# Mutating an antibody Fv against an SRPBCC family protein

The target is a Roseobacteraceae SRPBCC family protein, or possibly one domain of it: MTKTSASVSFATHIDAPLDAVRAAVHDPAWSNWIPFLKSDTCHGDTAGSARVCVMAHPDPQLDGYELRETIVENDRDTGRFGYAIKNPPFPVENLGGVVTTEQTDNGVLAIWTAHFDADPAVLEEIRPMMVQSYHAAFQGLESHANKA

The starting binder is an antibody Fv: VH: DVQLQESGPSLVKPSQTLSLTCSVTGDFNFMNRWSWIRKFPGNRLEYMGFVLFNGKTGYNPSLKSRISITRDTSKNQYYLDLNSVTTEDTATYYCANGVLEYWGQGTLVTVSA VL: DIVLTQSPATLSVTPGNSVSLSCRASQSVKNYFHWYQQKSHESPRLLIKYASELDSGIPSRFSGSGSGTDFTLSINSVETEDFGMYFCQQFKSPLFTFGGGTKLEIK

Structure prediction before any mutation:
């Protein structure tokens, strides 16, 4: 089957100060706020820098998957953080993502967009999993950003 | 939270295939294990097998020639097929998620002529 | 396969007294180990996760201890709602296994 270009987005309002949200997002050590990451190793914080994020899972047979990533962009002034994953955990190609943050009247609008090439059947399978993961991550971000 | 519900026949004749469906609602974990477990009369639990998010399966060796666990992620459904049943397969069948923190309500299946 | 042996098979107790249930594994399962309660006509209910962590909504009179091969479930001041079956489970190996169960019944 022919893989086609696809994207998945999740957007939510974060009830936390913009500075605190961006401090967390623009620090590549995302295990500090993403509940399904147990650790990371960051080799810089600029475009081209490598990052390895280690997944946490309740099942020891699934725990410890290493997401090997390249930071594509990290611009705190515009609120953009982008990454590419060399070894996707599912059958897609060219997986990357961008997280954006923007101040609004009601808090911080956070948007997580993933882009990848996939078989249409694979897209329908993984779309709800991705949305759920981004939702859980942003809940962790809100909690982290509100710590005094 | 994940909710699971088993469905299928409550009575199956010997030598037939027992086919059950697990329907799942609620939040999805990015990486899932979906399991089938049965409880025999006399309160013995048996782990039957699993399917992972990536399609990999594992089966209890006592059932390996008779069991198949499959999925249809577009319907959020997971299936058990158990071939060539006998009266010894009479049990309450459960589906469960993850490391078994979430269970369905269970469905009693009786195998009798 | 990892065999879990539960003891005793049946435990009779007067409400208000405390009890301990044992589960032994044939090889180390580290802390990849759960305890469940199952009452008649109900699904198993997770009580203790990872050998010692109380699941959400479970009364504090329940506690778990042990690691590796020897595990204990303790119930302080048993209440009438606690009667039923108790199972241990390992998830160290890809194919999970259960103990044979302990029936907790009124003395």
């Amino acid at each position: 089957m022919t893989k086609t270009s696809a994207s998945v987005s999740f957007a939510t309002h974060i009830d936390a100060p913009l500075d605190a949200v961006r401090a967390a997002v623009h620090d590549p050590a995302w295990s500090n706020w993403i509940p399904f990451l147990k650790s990371d190793t960051c080799h810089g914080d600029t475009a081209g820098s490598a990052r390895v994020c280690v997944m946490a899972h309740p099942d020891p047979q699934l725990d410890g998957y290493e997401l090997r990533e390249t930071i594509v962009e990290n611009d705190r002034d515009t609120g953009r953080f982008g990454y590419a994953i060399k070894n996707p955990p599912f059958p897609v190609e060219n997986l990357g993502g961008v997280v954006t943050t923007e101040q609004t009247d009601n808090g911080v609008l956070a948007i997580w967009t993933a882009h990848f090439d996939a078989d249409p059947a694979v897209l329908e399978e993984i779309r709800p999993m991705m949305v759920q993961s981004y939702h859980a991550a942003f809940q962790g971000l809100e909690s982290h950003a509100n710590k005094a | 939270d994940v909710q699971l519900q088993e469905s299928g026949p409550s009575l199956v004749k010997p030598s037939q295939t027992l086919s059950l469906t697990c329907s799942v609602t609620g939040d999805f974990n990015f990486m899932n294990r979906w399991s089938w477990i049965r409880k025999f009369p006399g309160n013995r639990l048996e782990y039957m097998g699993f399917v992972l998010f990536n399609g990999k399966t594992g089966y209890n060796p006592s059932l390996k020639s008779r069991i198949s666990i499959t999925r249809d992620t577009s319907k959020n459904q997971y299936y058990l097929d158990l071939n060539s049943v006998t009266t010894e397969d009479t049990a309450t069948y459960y589906c469960a998620n993850g490391v078994l923190e979430y269970w369905g309500q269970g469905t009693l299946v009786t195998v009798s002529a | 396969d990892i065999v879990l042996t539960q003891s005793p098979a049946t435990l009779s107790v007067t409400p208000g007294n405390s009890v301990s249930l044992s589960c032994r594994a044939s090889q180390s399962v580290k802390n990849y180990f759960h305890w469940y309660q199952q009452k008649s006509h109900e699904s198993p209910r997770l009580l203790i996760k990872y050998a010692s962590e109380l699941d959400s909504g479970i009364p504090s009179r329940f506690s778990g201890s042990g690691s590796g091969t020897d595990f204990t479930l303790s119930i302080n001041s048993v209440e009438t709602e606690d009667f039923g079956m108790y199972f241990c489970q390992q998830f160290k190996s890809p194919l999970f296994t259960f103990g044979g169960g302990t029936k907790l019944e009124i003395k």

The site comprises loop residues H57 to L62 and P89 to P91, plus helical residues E125, P128, M129, Q132 and S133. Target residues have no prefix, while H: and L: mark the binder's heavy and light chains, each numbered sequentially. All structures and binding outcomes here are computed, not measured. Each trial mutates the best design so far, called the incumbent.

## Trial 1

Q: In CDR-L3, L:F91 rests on P60 and L:P94 on Q61. Is the L:F91G, L:P94I variant predicted to bind more or less avidly than the incumbent?

A: Less avidly. L:I94 still meets Q61, but L:G91 only grazes P60, and H:F30 loses its contact with M55. Removing the ring probably leaves P60 poorly covered, though either mutation could be responsible.

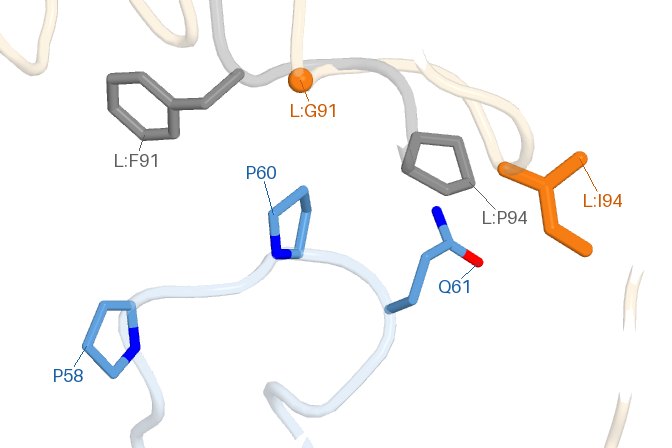
L:F91G and L:P94I near P58, P60 and Q61, with old side chains gray, new ones orange and target residues blue. Throughout, dashed lines are the polar contacts of just the one model drawn; only those that persist from model to model count as bonds in the text.

## Trial 2

Q: H:V99 in CDR-H3 lies against P58 and D59, and the L:K92 backbone hydrogen-bonds to Q61. Where does H:V99H with L:K92N land relative to the incumbent?

A: Far below it in predicted binding, with no reliable pose. A backbone bond could survive a side-chain swap, so the likelier problem is histidine crowding the loop.

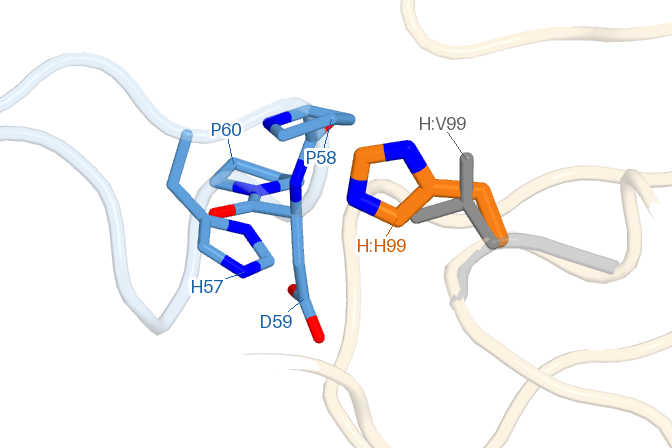
H:V99H laid onto the earlier pose, beside H57, P58, D59 and P60.

## Trial 3

Q: H:D27 in CDR-H1 brushes Q132, H:V99 meets P58 and D59, and L:Y50 in CDR-L2 hydrogen-bonds to the P58 backbone. What is the likely effect of H:D27T, H:V99N and L:Y50M?

A: Likely a large loss in binding, and the pose is uncertain. Methionine lacks tyrosine's hydrogen-bonding hydroxyl. Asparagine, like histidine, is polar, which may suit position H:99 poorly.

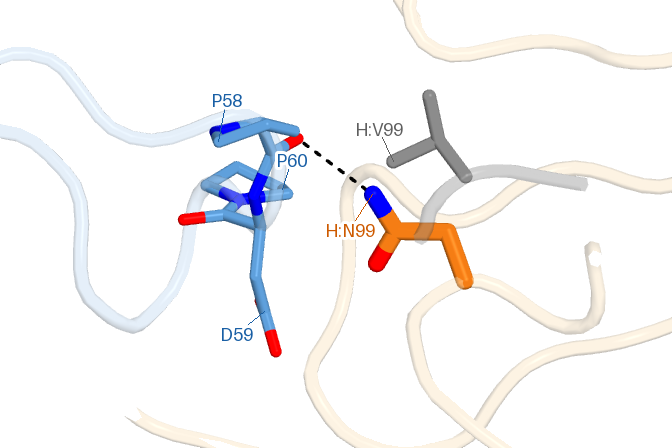
H:V99N beside P58, D59 and P60.

## Trial 4

Q: H:R33 in CDR-H1 forms a salt bridge with D59, L:F96 in CDR-L3 grazes D59, and H:D27 grazes Q132. Should we worry about H:D27G, H:R33L and L:F96L?

A: Yes, binding is predicted to worsen sharply, and no dependable pose emerges. Leucine cannot balance the negative charge of D59, making H:R33L the leading suspect.

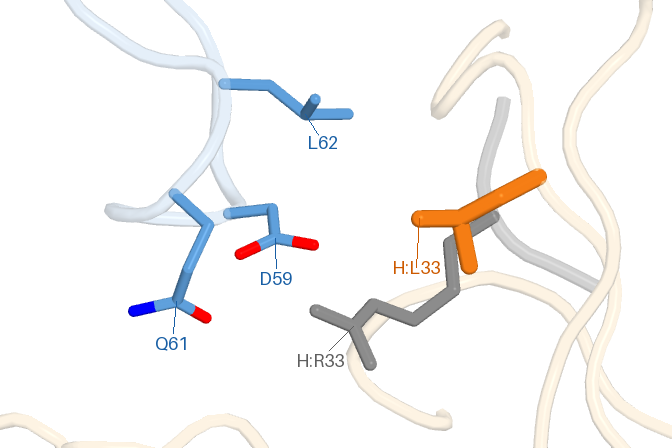
H:R33L laid onto the earlier pose, near D59, Q61 and L62.

## Trial 5

Q: H:R33 pairs with D59, and H:F53 in CDR-H2 lightly touches L62 and P89. Should H:R33H with H:F53N bind more or less avidly?

A: Much less avidly, by prediction, with no settled pose. Histidine is shorter than arginine and mostly uncharged, so it probably cannot sustain the bridge. Asparagine also seems a poor match for nonpolar L62 and P89.

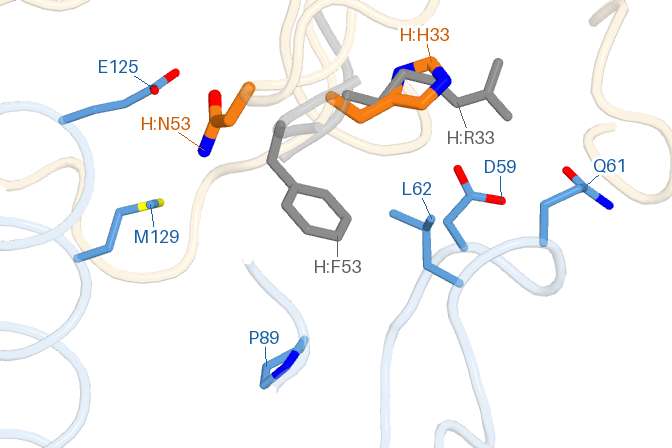
H:R33H and H:F53N laid onto the earlier pose, with D59, L62, P89 and M129.

## Trial 6

Q: H:F30 in CDR-H1 nestles among M55, P89, F90 and M129, H:R33 pairs with D59, and L:P94 meets Q61. Where does the H:F30P, H:R33S, L:P94F variant land?

A: Far below the incumbent in predicted binding, and it cannot be placed with confidence. Losing both a hydrophobic anchor and the salt bridge could explain this, and proline may also distort CDR-H1.

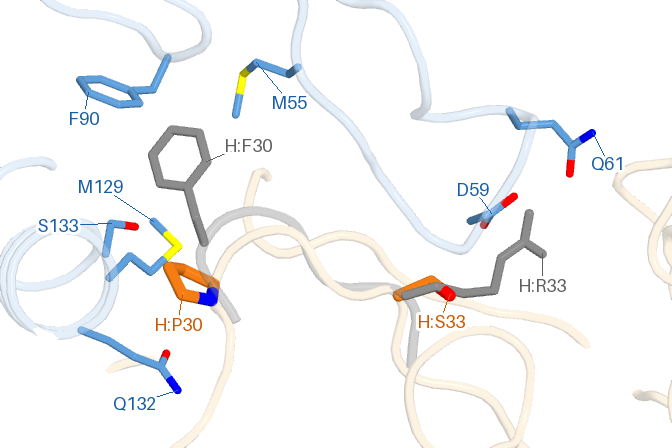
H:F30P and H:R33S laid onto the earlier pose, with M55, D59, F90 and M129.

## Trial 7

Q: H:F30 occupies the hydrophobic patch around F90, and H:R33 pairs with D59. What is the likely effect of H:F30M with H:R33M?

A: Likely a large loss, again without a trustworthy pose. Methionine is long and nonpolar but offers neither ring nor charge. Every replacement of H:R33 so far accompanies a steep drop, which suggests its charge matters, although none is tested alone.

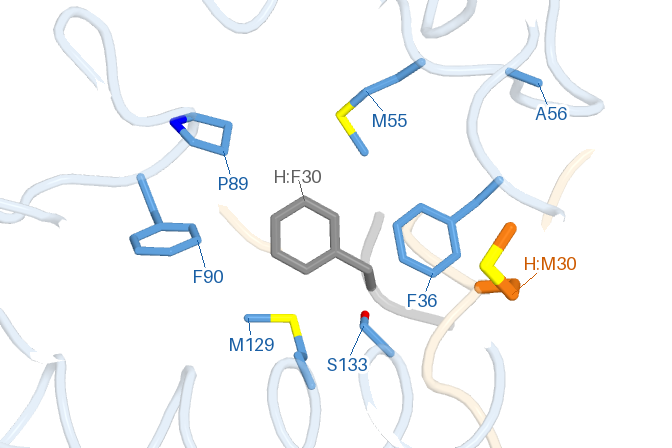
H:F30M laid onto the earlier pose, among M55, P89, F90 and M129.

## Trial 8

Q: H:F53 skims L62 and P89, and L:P94 lies against Q61. Is there reason to worry about H:F53L with L:P94V?

A: Yes, binding is predicted to worsen, and the pose is unresolved. Both swaps stay nonpolar, so shape may matter: leucine has less reach than phenylalanine, and valine lacks proline's backbone constraint.

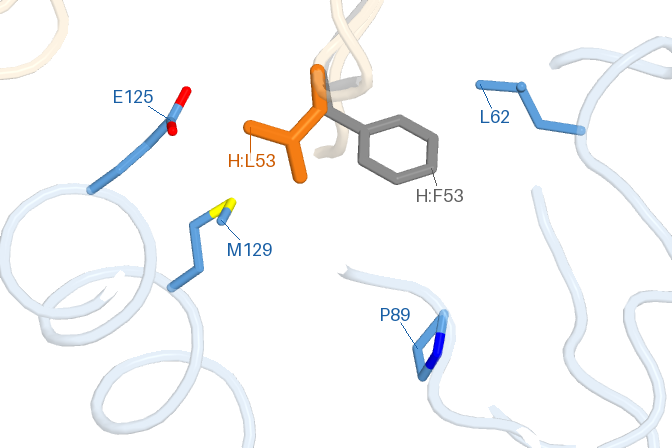
H:F53L laid onto the earlier pose, near L62, P89, E125 and M129.

## Trial 9

Q: L:Y32 in CDR-L1 covers P60, and H:F53 skims L62 and P89. Is H:F53L with L:Y32G expected to bind more or less avidly?

A: Much less avidly, and no convincing pose is predicted. The drop exceeds that of trial 8, which shares H:F53L, hinting that stripping the side chain beside P60 is costly.

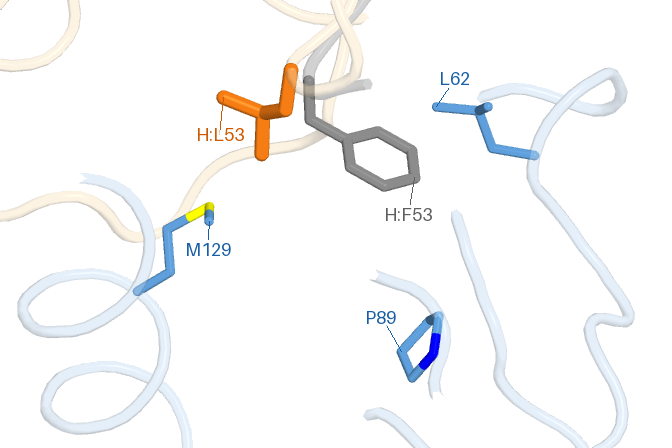
H:F53L laid onto the earlier pose, facing L62, P89 and M129.

## Trial 10

Q: H:M31 in CDR-H1 touches M55 and L62, and its backbone bonds to H57. H:W34 has no stable target contact, and L:F91 rests on P60. Where does the H:M31F, H:W34Q, L:F91L variant land?

A: Above the incumbent in predicted binding, so all three mutations carry forward. H:F31 keeps the H57 bond and settles against F90 and M129. H:F30 trades M55 and F90 for P128 and Q132, gaining a backbone bond to Q132. H:Q34 makes no lasting contact, and L:L91 only grazes P60. The additional ring plausibly fills the hydrophobic patch better, but its contribution is not isolated.

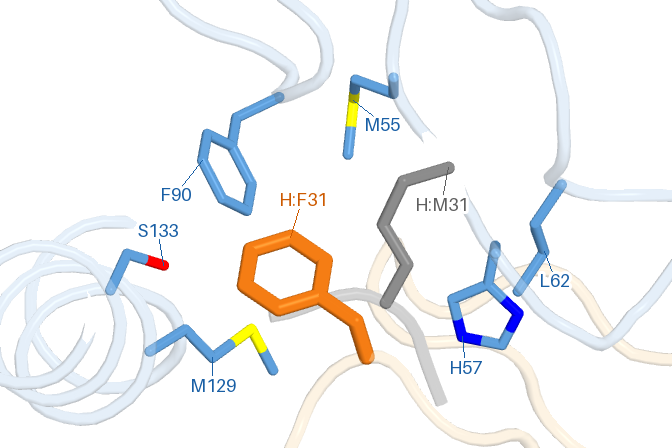
H:M31F among M55, H57, L62, F90 and M129.

## Trial 11

Q: H:F31 meets H57, F90 and M129, H:L52 in CDR-H2 brushes L62, and L:Y32 covers P60. What is the likely effect of H:F31I, H:L52A and L:Y32A?

A: Likely a large loss in binding, with no reliable pose. All three side chains shrink, probably leaving gaps over the target's nonpolar surfaces.

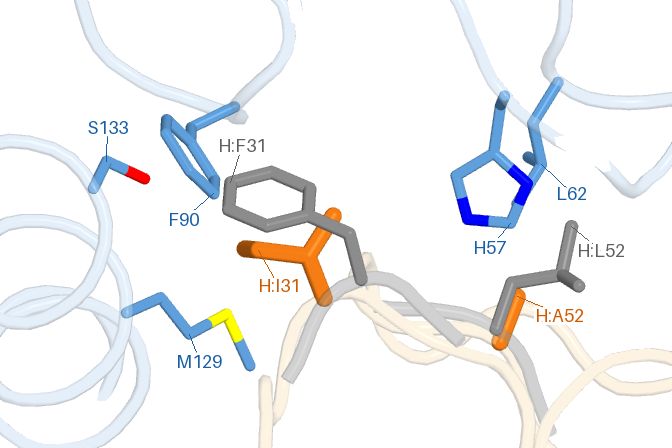
H:F31I and H:L52A laid onto the earlier pose, with H57, L62, F90 and M129.

## Trial 12

Q: In CDR-L3, L:S93 grazes Q61 and L:P94 presses against it. Should we worry about L:S93E with L:P94L?

A: Yes, binding is predicted to worsen greatly. Both positions touch Q61 much as before, so the contacts do not explain it. Proline may hold the loop in shape, or the added negative charge may be unwelcome near D59.

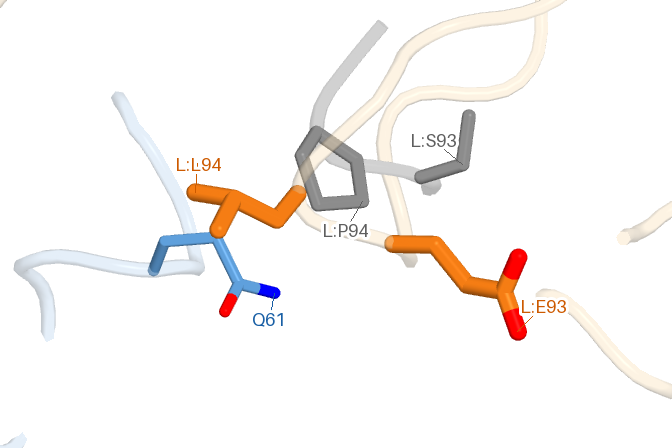
L:P94L and L:S93E beside Q61.

## Trial 13

Q: H:L52 brushes L62, and L:F96 brushes D59. Is H:L52F with L:F96W predicted to bind more or less avidly?

A: More avidly, and this variant becomes the incumbent. H:F52 now sits firmly against L62, while L:W96 leans on D59 and hydrogen-bonds to Q61. H:R33 and the L:L91 backbone also gain bonds to Q61, and H:V99 contacts P58. The larger rings seem to fill spare room, and tryptophan brings a hydrogen-bond donor that phenylalanine lacks.

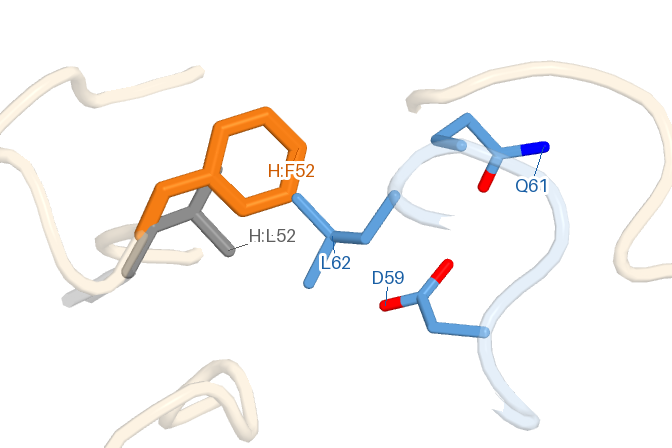
H:L52F near D59, Q61 and L62.

## Trial 14

Q: H:F52 sits against L62, and the L:K92 backbone bonds to Q61. Where does H:F52Y with L:K92R land?

A: Below the incumbent in predicted binding. H:Y52 keeps L62 and adds packing and a hydrogen bond with D59, and L:R92 retains the backbone bond. However, H:F31 loses its H57 bond, and H:F53 loses its hold on L62 and P89. Accommodating the hydroxyl may shift the neighbors, costing more than the new bond earns.

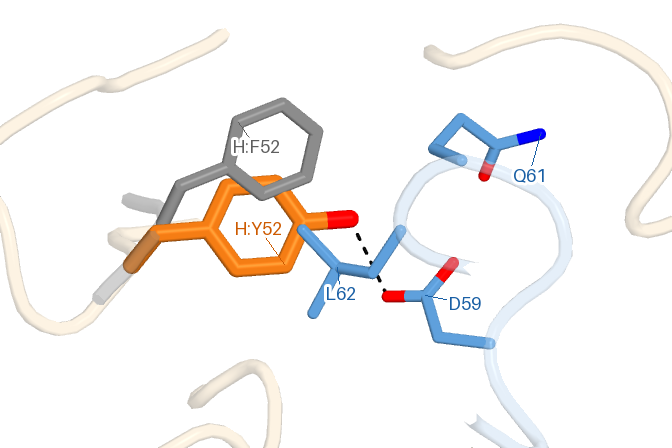
H:F52Y near D59, Q61 and L62.

## Trial 15

Q: H:F28 in CDR-H1 now only grazes Q132, and L:Y32 covers P60. What is the likely effect of H:F28I with L:Y32L?

A: Likely a gain in binding, and both mutations are kept. The H:I28 backbone hydrogen-bonds to Q132 and L:L32 still covers P60, although H:V99 loses P58. Unlike glycine or alanine, leucine apparently has enough bulk for this spot. Either mutation could account for the gain.

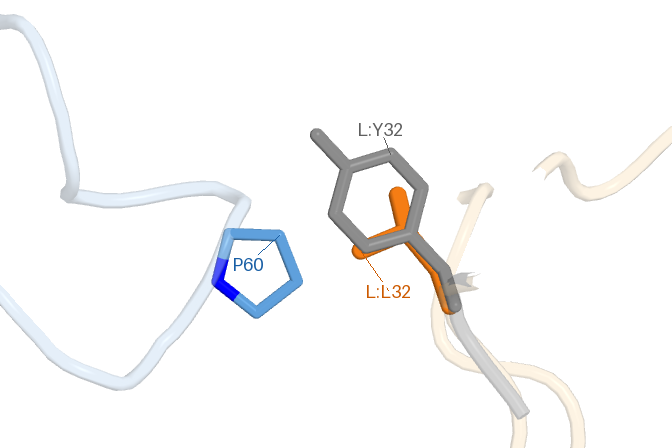
L:Y32L beside P60.

## The final design

The trial 15 variant is the best overall, with a confidently modelled interface and far better predicted binding than the start. It carries H:F28I, H:M31F, H:W34Q, H:L52F, L:Y32L, L:F91L and L:F96W.

Its sequence is: VH: DVQLQESGPSLVKPSQTLSLTCSVTGDINFFNRQSWIRKFPGNRLEYMGFVFFNGKTGYNPSLKSRISITRDTSKNQYYLDLNSVTTEDTATYYCANGVLEYWGQGTLVTVSA VL: DIVLTQSPATLSVTPGNSVSLSCRASQSVKNLFHWYQQKSHESPRLLIKYASELDSGIPSRFSGSGSGTDFTLSINSVETEDFGMYFCQQLKSPLWTFGGGTKLEIK

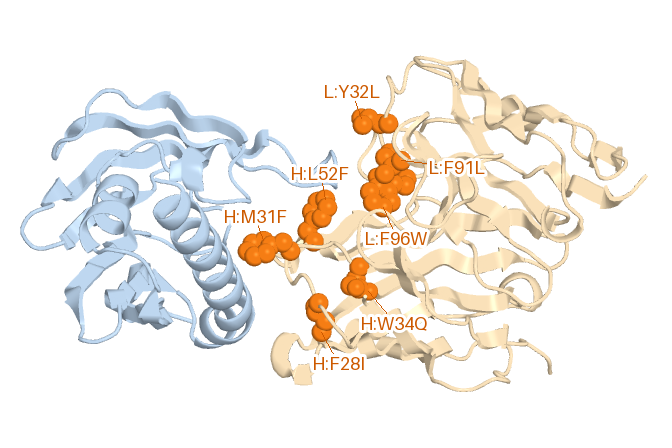
The final complex, with the target pale blue, the binder pale orange and side chains that differ from the start as orange spheres.

## What this target wants

Because mutations are always tested in groups, preferences at single positions are inferences. The predictions favor phenylalanine at H:30, H:31, H:52 and H:53, together covering L62, P89, F90, P128 and M129. Backbone bonds from H:I28 and H:F30 to Q132, and from H:F31 to H57, accompany this cluster.

Along the P58 to Q61 loop, they favor arginine at H:33 to pair with D59, compact valine at H:99, and tryptophan at L:96 to reach D59 and Q61. L:Y50 supplies a hydroxyl to the P58 backbone. P60 suits nonpolar bulk at L:32 and L:91, where leucine suffices, while L:P94 and the L:91 and L:92 backbones hold Q61. Framework residues H:R71 and H:T73 engage E125 but are never varied.

The predictions argue against replacing H:R33 or L:P94, putting polar residues at H:99, shrinking the phenylalanine cluster, leaving tiny side chains beside P60, or adding a hydrogen bond at the expense of neighboring contacts.